# Mutating a minibinder against 10414_t:CDS:1

The target is 10414_t:CDS:1, from Diversisporales: MEKSMASYIPHFIIPDCDHILFEKTALANPHSFYRMNLIQGRLEIMPLTVFGEPDEAESNIIADIVIWCRANRNLVGHHGGSQGAYRLRDGNILGPNASVVLRTRWDALSISDQQKFPRVAPNFVVELRSTGNSPQDVHRKMLLWINAGIC

The starting binder: SDNFLIILTNIYYDKDGILMPSLFIRAEGEDGEIDVDRKAFMEFFSLAMQNPGDVAEIAKRFKN

Structure prediction before any mutation:
């Protein structure tokens, strides 16, 4: 039985942020231990998972996915971990814990788009619920991903 | 639809000597999440990536 650690992990919001300011902020902070998401014009800043058990569990699930991706290179255009983010058609920029983009979507991007925040919805995402997130926060982010994928 | 989403919880347990989160599958067009173990998770992932137009139908095969 584990208690929530939500009270110990800050959630920082900057209102009125567009994709230009988001990119400048991300580039200025390349070594941060924070995850940034742009959601409906707001920059949301949250710490990455830093506890040992969540960290190990995340790395194990990512390893399984990457092993599969390497065995199936003909299908996979890109796989990413927690450092990446995707620019979605609705204007949101979301960073998952892990992701896979199939070749059919990835190869349709310009090289410039592949080298920046890719303008594509991933085919597969992994979201780890951090101790600082409520179940409602995770559900909200799930809907953001699903709604962006329909486009 | 070609999309799906996996939600992982922070409930962690050791299965066969490997620490894993509780695993849930949610596909676009499906109602709610489906609890799976590591083997089922990777089976779903593999089938979904090989058959992106069928993800919702594939997810149904993992309901209990």
């Amino acid at each position: 039985m584990e208690k929530s650690m939500a009270s110990y992990i800050p959630h920082f919001i900057i209102p009125d942020c567009d994709h230009i300011l988001f990119e400048k902020t991300a580039l200025a902070n390349p070594h941060s231990f924070y995850r940034m998401n742009l959601i409906q014009g707001r920059l949301e800043i949250m710490p990455l998972t830093v506890f040992g058990e969540p960290d190990e569990a995340e790395s194990n699930i990512i390893a399984d996915i990457v092993i599969w991706c390497r065995a199936n290179r003909n299908l996979v255009g890109h796989h990413g971990g927690s450092q990446g983010a995707y620019r979605l058609r609705d204007g949101n920029i979301l960073g998952p814990n892990a992701s896979v983009v199939l070749r059919t979507r990835w190869d349709a991007l310009s090289i410039s788009d592949q080298q920046k925040f890719p303008r594509v919805a991933p085919n597969f995402v992994v979201e780890l619920r951090s101790t600082g997130n409520s179940p409602q926060d995770v559900h909200r982010k799930m809907l953001l991903w699903i709604n962006a994928g329909i486009c | 639809s070609d999309n799906f989403l996996i939600i992982l919880t922070n409930i962690y347990y050791d299965k066969d000597g490997i620490l894993m989160p509780s695993l849930f599958i949610r596909a676009e067009g499906e109602d709610g999440e489906i609890d799976v173990d590591r083997k089922a998770f990777m089976e779903f992932f593999s089938l979904a990536m090989q058959n992106p137009g069928d993800v919702a139908e594939i997810a149904k095969r993992f309901k209990n």

All structures and changes in binding described here are computed predictions, not measurements.

1. Does giving the binder tryptophan in place of Phe4 and asparagine in place of Pro52 do anything to binding at all? Yes, it greatly weakens predicted binding. Phe4 lies against target Asn123 and Phe124, with a backbone hydrogen bond to Asn123, while Pro52 rests on target Leu102. Their replacements only graze the target, and the binder shifts. Either mutation could be responsible, and neither is kept.

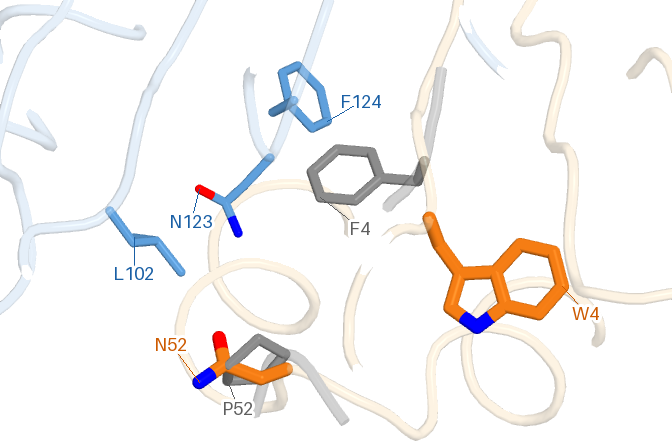
Tryptophan in place of Phe4 and asparagine in place of Pro52 (old side chains gray, new orange), with target Leu102, Asn123 and Phe124 (blue). Only one of the repeated predictions is pictured each time, with dashes for its possible hydrogen bonds; the text follows the consensus of the predictions, so the two can differ.

2. What happens when the binder carries methionine in place of Leu23 and arginine in place of Glu28? Binding is predicted to deteriorate. Leu23 touches target Ile61 and Glu28 touches target Ile146, whereas neither new side chain holds a stable contact. Losing contact with these isoleucines plausibly explains the decline. The parent sequence stays.

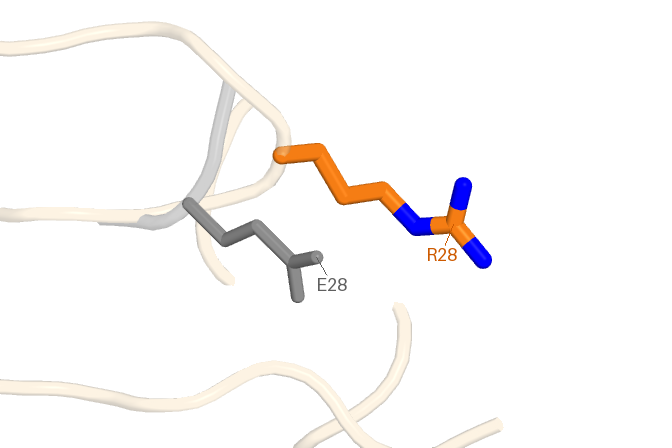
Arginine in place of Glu28, with no target residue near enough to draw.

3. What is the likely effect of tyrosine in place of Leu5 and lysine in place of Ser46? A predicted loss in binding. Leu5 nestles among target Val125, Met142, Trp145 and Ile146, a hydrophobic patch that the larger, more polar tyrosine leaves as the binder shifts. Lys46 still leans on target Trp68 but lacks the serine's hydrogen bond to it. Both mutations are dropped.

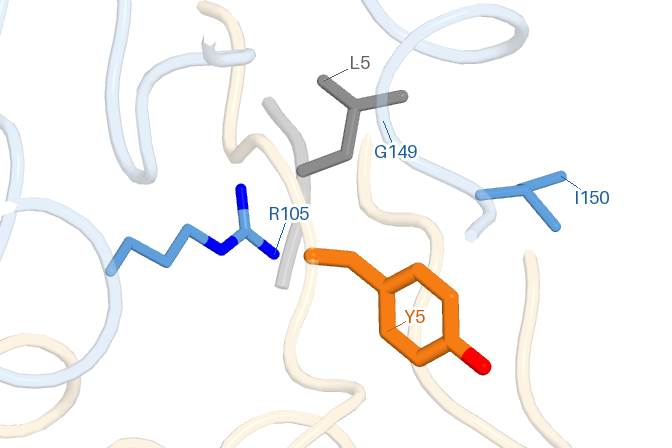
Tyrosine in place of Leu5, with target Arg105, Gly149 and Ile150.

4. Is the effect on affinity of asparagine in place of Tyr12 and glutamine in place of Phe45 positive, negative or null? Strongly negative, by prediction. Position 12 has no lasting target contact either way. Phe45, on the binder's helix, sits among target Ile65, Trp68, Val100 and Phe124, while glutamine reaches only the aromatic pair and the binder moves. A polar amide probably suits this greasy surface poorly, though Asn12 may contribute. Neither is kept.

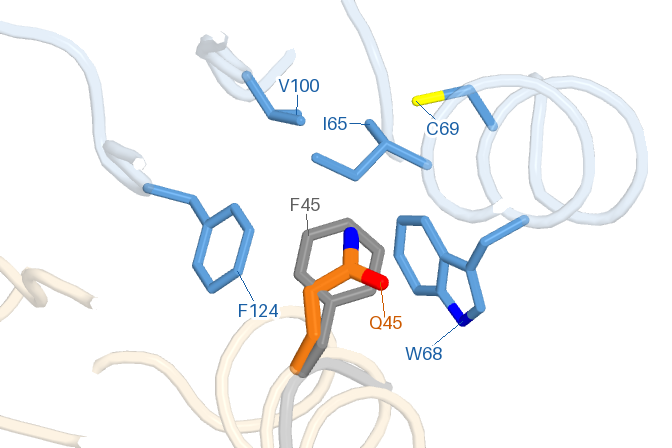
Glutamine in place of Phe45, with target Ile65, Trp68, Val100 and Phe124.

5. Do tyrosine in place of Leu8 and tryptophan in place of Phe44 change binding at all? Yes, they are predicted to strengthen it. Leu8, on the binder's first strand, meets target Val126, Glu127 and Leu128. Tyr8 extends to target Ile61 and Phe124 and hydrogen-bonds to target Glu58, as a ring tipped with a hydroxyl can. Trp44 brushes target Phe124, where Phe44 has no stable contact. Their contributions cannot be separated, and both enter the parent sequence.

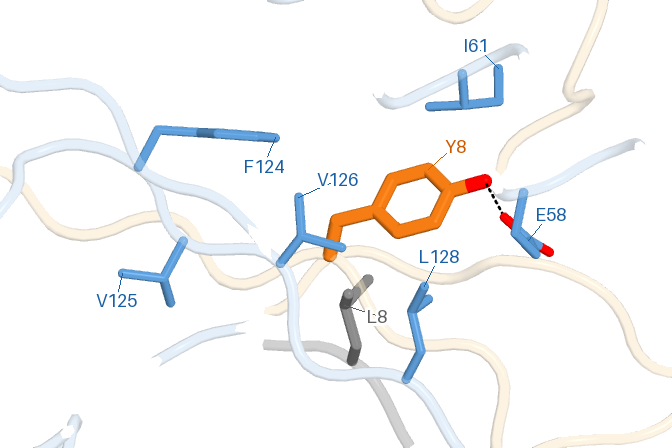
Tyrosine in place of Leu8, with target Glu58, Ile61, Phe124, Val126 and Leu128.

6. How does binding fare with leucine in place of Phe4 and threonine in place of Asn10? It is expected to deteriorate sharply. Position 4 trades target Leu102 and Asn123 for packing against target Arg105 and Gly149. Asn10 hydrogen-bonds to the backbone of target Arg129, but the shorter threonine merely skims target Glu127. The binder shifts, perhaps because its first strand loosens in two places. The parent sequence stands.

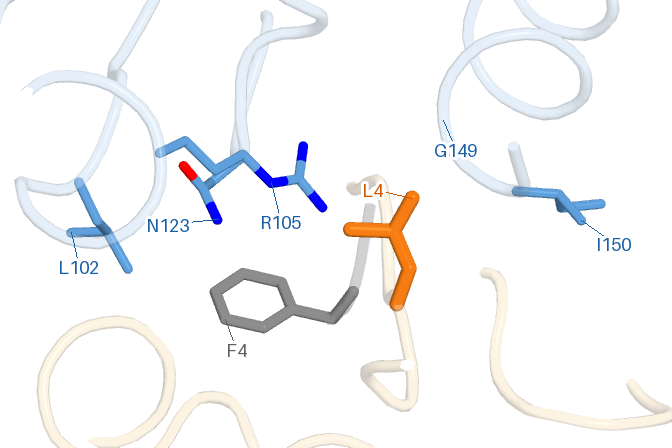
Leucine in place of Phe4, with target Leu102, Arg105, Asn123 and Gly149.

7. What is likely to come of arginine in place of Asn3 and histidine in place of Asn10? A large loss in predicted binding. Both asparagines hydrogen-bond to the target's backbone, Asn3 at Cys151 and Asn10 at Arg129. Both bonds vanish and the binder is displaced, which suggests that the bulkier side chains cannot reproduce their geometry. The pair is discarded.

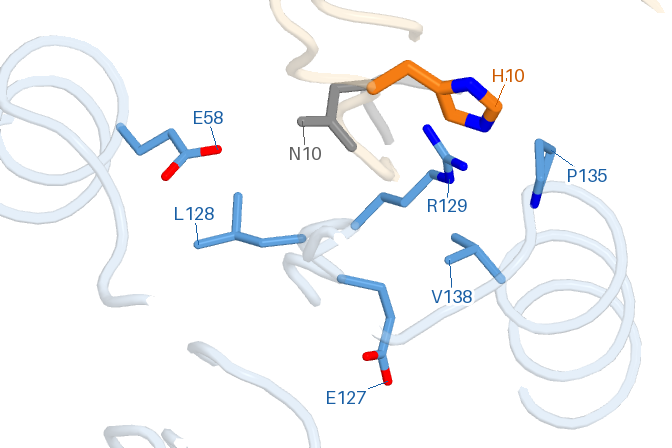
Histidine in place of Asn10, with target Glu127, Leu128 and Arg129.

8. Do isoleucine in place of Tyr8 and leucine in place of Phe41 have a positive, negative or null effect on affinity? The computed effect is strongly negative. Ile8 keeps the backbone pairing with target Val125 and Glu127 but gives up target Glu58, Ile61 and Leu128. Phe41 presses from the helix onto target Ile61, Ile65 and Phe124, none of which the smaller leucine holds. Either loss could matter, and neither mutation is kept.

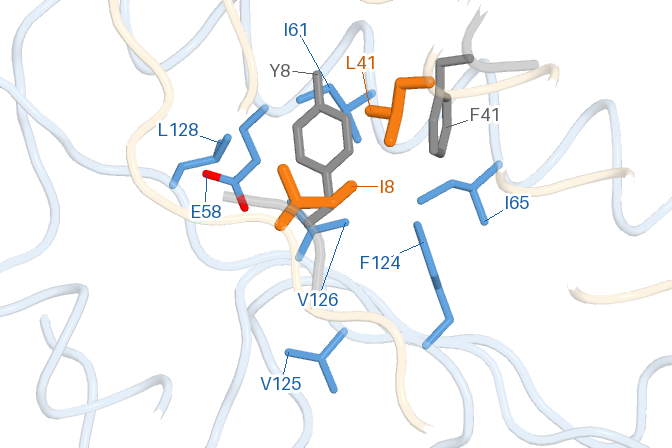
Isoleucine in place of Tyr8 and leucine in place of Phe41, with target Glu58, Ile61, Ile65 and Phe124.

9. Do arginine in place of Leu5 and phenylalanine in place of Met49 make any difference? Yes, modelled binding is far weaker. In the parent sequence, Leu5 contacts target Trp145, Ile146 and Gly149, and Met49 contacts target Trp68 and Leu102. The mutant cannot be placed reliably, so its contacts are unknown. A charge on the hydrophobic patch is a plausible cause. Both mutations are dropped.

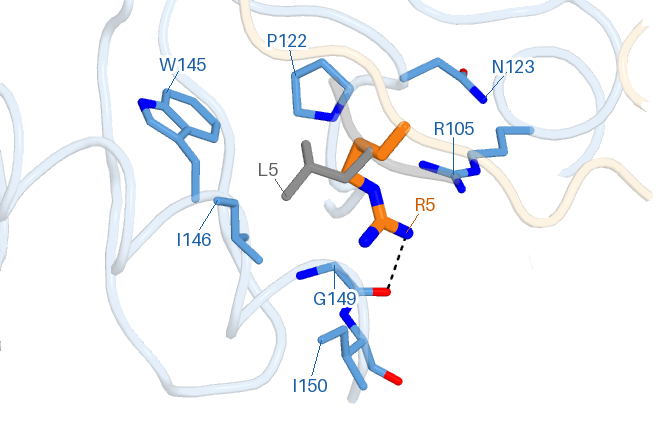
Arginine in place of Leu5, with target Trp145, Ile146 and Gly149.

10. What happens with leucine in place of Asn10 and glutamate in place of Tyr13? Predicted binding deteriorates greatly. Both original residues hydrogen-bond to target Arg129. The mutant docks differently, with Leu10 against target Trp145 and Ile146 and Glu13 lacking a stable partner. Losing the polar anchors may let the new leucine draw the strand toward the hydrophobic patch. The parent sequence is unchanged.

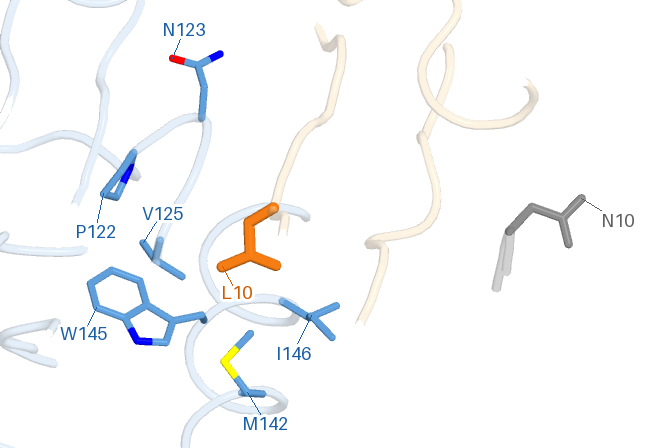
Leucine in place of Asn10, with target Val125, Met142, Trp145 and Ile146.

11. What is the likely effect of leucine in place of Tyr8 and phenylalanine in place of Gly32? A predicted gain in binding. Leu8 retains target Phe124, Val126 and the backbone pairing, while binder Ile11 takes over contact with target Glu58 and Ile61. Position 32 has no stable target contact before or after, so the contacts do not fully explain the gain. Leu8 touches the same residues as Ile8 in step 8, hinting that Leu41 is the problem there. Both mutations join the parent sequence.

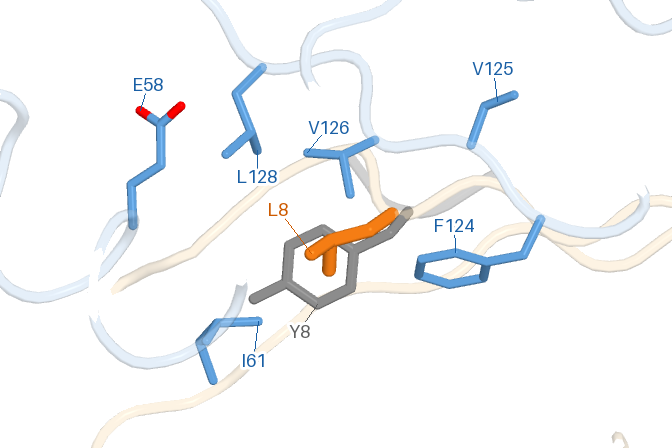
Leucine in place of Tyr8, with target Glu58, Ile61, Phe124 and Val126.

12. Is the effect of histidine in place of Asp2 and phenylalanine in place of Met49 positive, negative or null? About null, in predicted affinity. His2 loses the aspartate's salt bridge to target Arg105 and its hydrogen bond to target Thr104. Phe49 adds target Val100, Asn123 and Phe124 to the methionine's contacts. The changes may cancel or both be minor, and the pair is not kept.

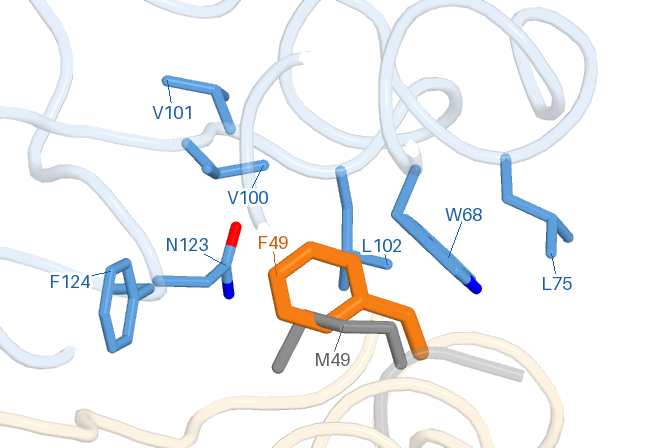
Phenylalanine in place of Met49, with target Trp68, Val100, Leu102 and Phe124.

13. Do arginine in place of Ile6 and asparagine in place of Ile11 affect binding at all? Yes, they are predicted to weaken it severely. Arg6 still lies on target Phe124, but its backbone lets go of target Asn123. Ile11 fits among target Ala57, Glu58, Ile61 and Leu128, whereas Asn11 only grazes target Arg129. The binder shifts, probably because polar groups suit these largely nonpolar sites poorly. Neither is retained.

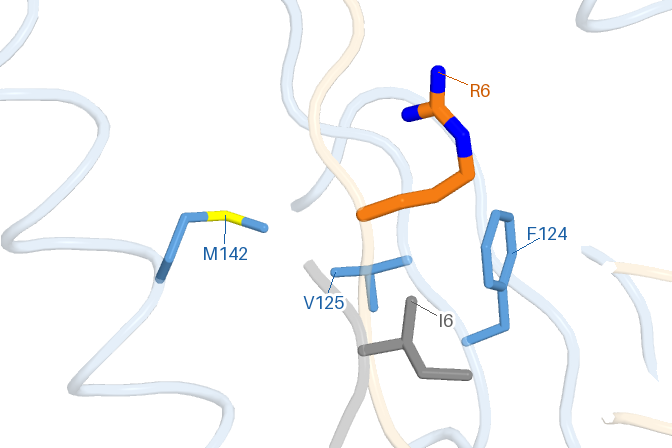
Arginine in place of Ile6, with target Phe124, Val125 and Met142.

14. What becomes of binding with aspartate in place of Asn3 and phenylalanine in place of Met49? It is expected to stay level. Asn3 now only brushes target Ile150 and Cys151, while Asp3 engages both and forms a salt bridge with target Arg105. Phe49 again broadens its contacts, yet these additions bring no evident benefit and the parent sequence stays. The repeated tolerance of Phe49 points to Arg5 as the trouble in step 9.

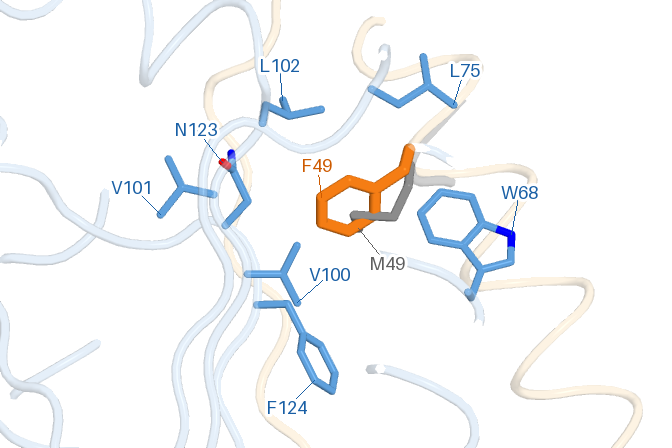
Phenylalanine in place of Met49, with target Trp68, Leu75, Leu102 and Asn123.

15. What is the likely result of aspartate in place of both Asn3 and Asn10? No real change in predicted binding. Asp3 gains a hydrogen bond to the backbone of target Cys151, and position 10 just skims target Leu128 either way. Aspartate may be tolerated because it matches asparagine in size, or because Asn10 no longer bonds to target Arg129 in this parent sequence. Neither mutation is carried forward.

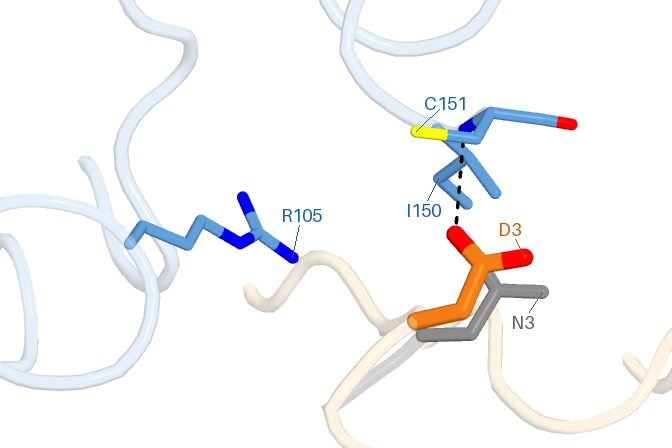
Aspartate in place of Asn3, with target Arg105, Ile150 and Cys151.

16. Is the effect of phenylalanine in place of Leu5 and methionine in place of Phe45 positive, negative or null? Strongly negative, for computed affinity. Phe5 keeps target Trp145 and gains Val125 but loses Ile146 and Ile150. Met45 retains the phenylalanine's partners and adds target Val100. Both replacements are hydrophobic, so shape may matter, though the contacts do not settle which is at fault. Both are dropped.

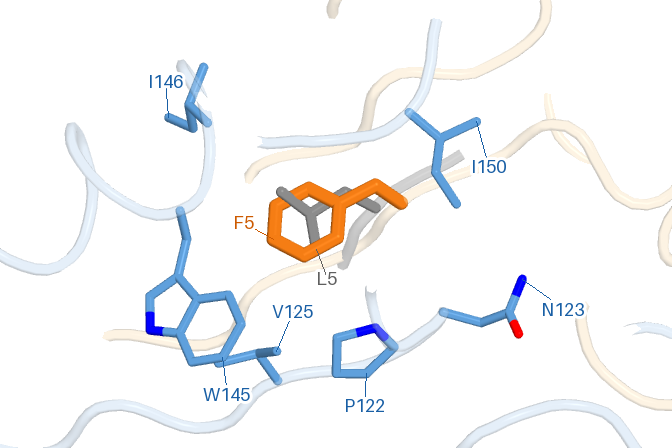
Phenylalanine in place of Leu5, with target Val125, Trp145, Ile146 and Ile150.

The best design overall comes from step 11: SDNFLIILTNIYYDKDGILMPSLFIRAEGEDFEIDVDRKAFMEWFSLAMQNPGDVAEIAKRFKN

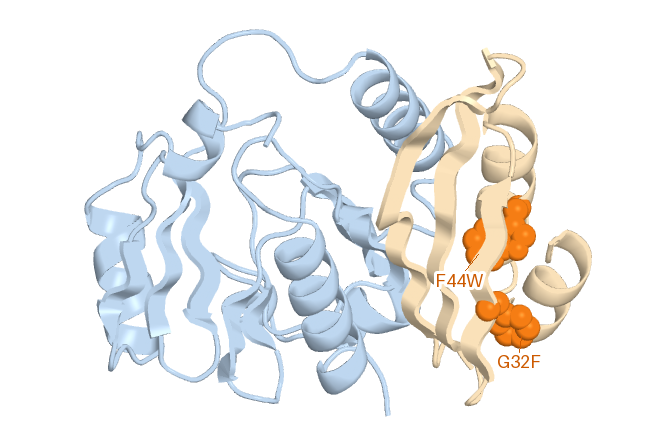
The final complex, with the target pale blue, the binder pale orange and the changed side chains, Phe32 and Trp44, as orange spheres.

This design is predicted to bind far better than the starting one. Because position 8 returns to leucine, it differs only by phenylalanine in place of Gly32 and tryptophan in place of Phe44. Neither holds a stable target contact, so they may act through the binder's own fold, and neither is tested alone.

The predictions favor a binder strand that pairs with the backbone of target Asn123, Val125 and Glu127 and carries hydrophobic side chains: Phe4, Leu5 against target Trp145 and Ile146, Ile6 and Leu8 against target Phe124, and Ile11 beside target Ile61. On the binder's helix, they favor aromatic Phe41 and Phe45 against target Ile65 and Phe124, with Ser46 hydrogen-bonding to target Trp68. Position 49 accepts methionine or phenylalanine, and positions 3 and 10 accept asparagine or aspartate. As far as paired mutations can show, the predictions argue against polar or charged residues at 5, 6, 11 and 45, bulkier ones at 5, and loss of the phenylalanines at 4, 41 and 45.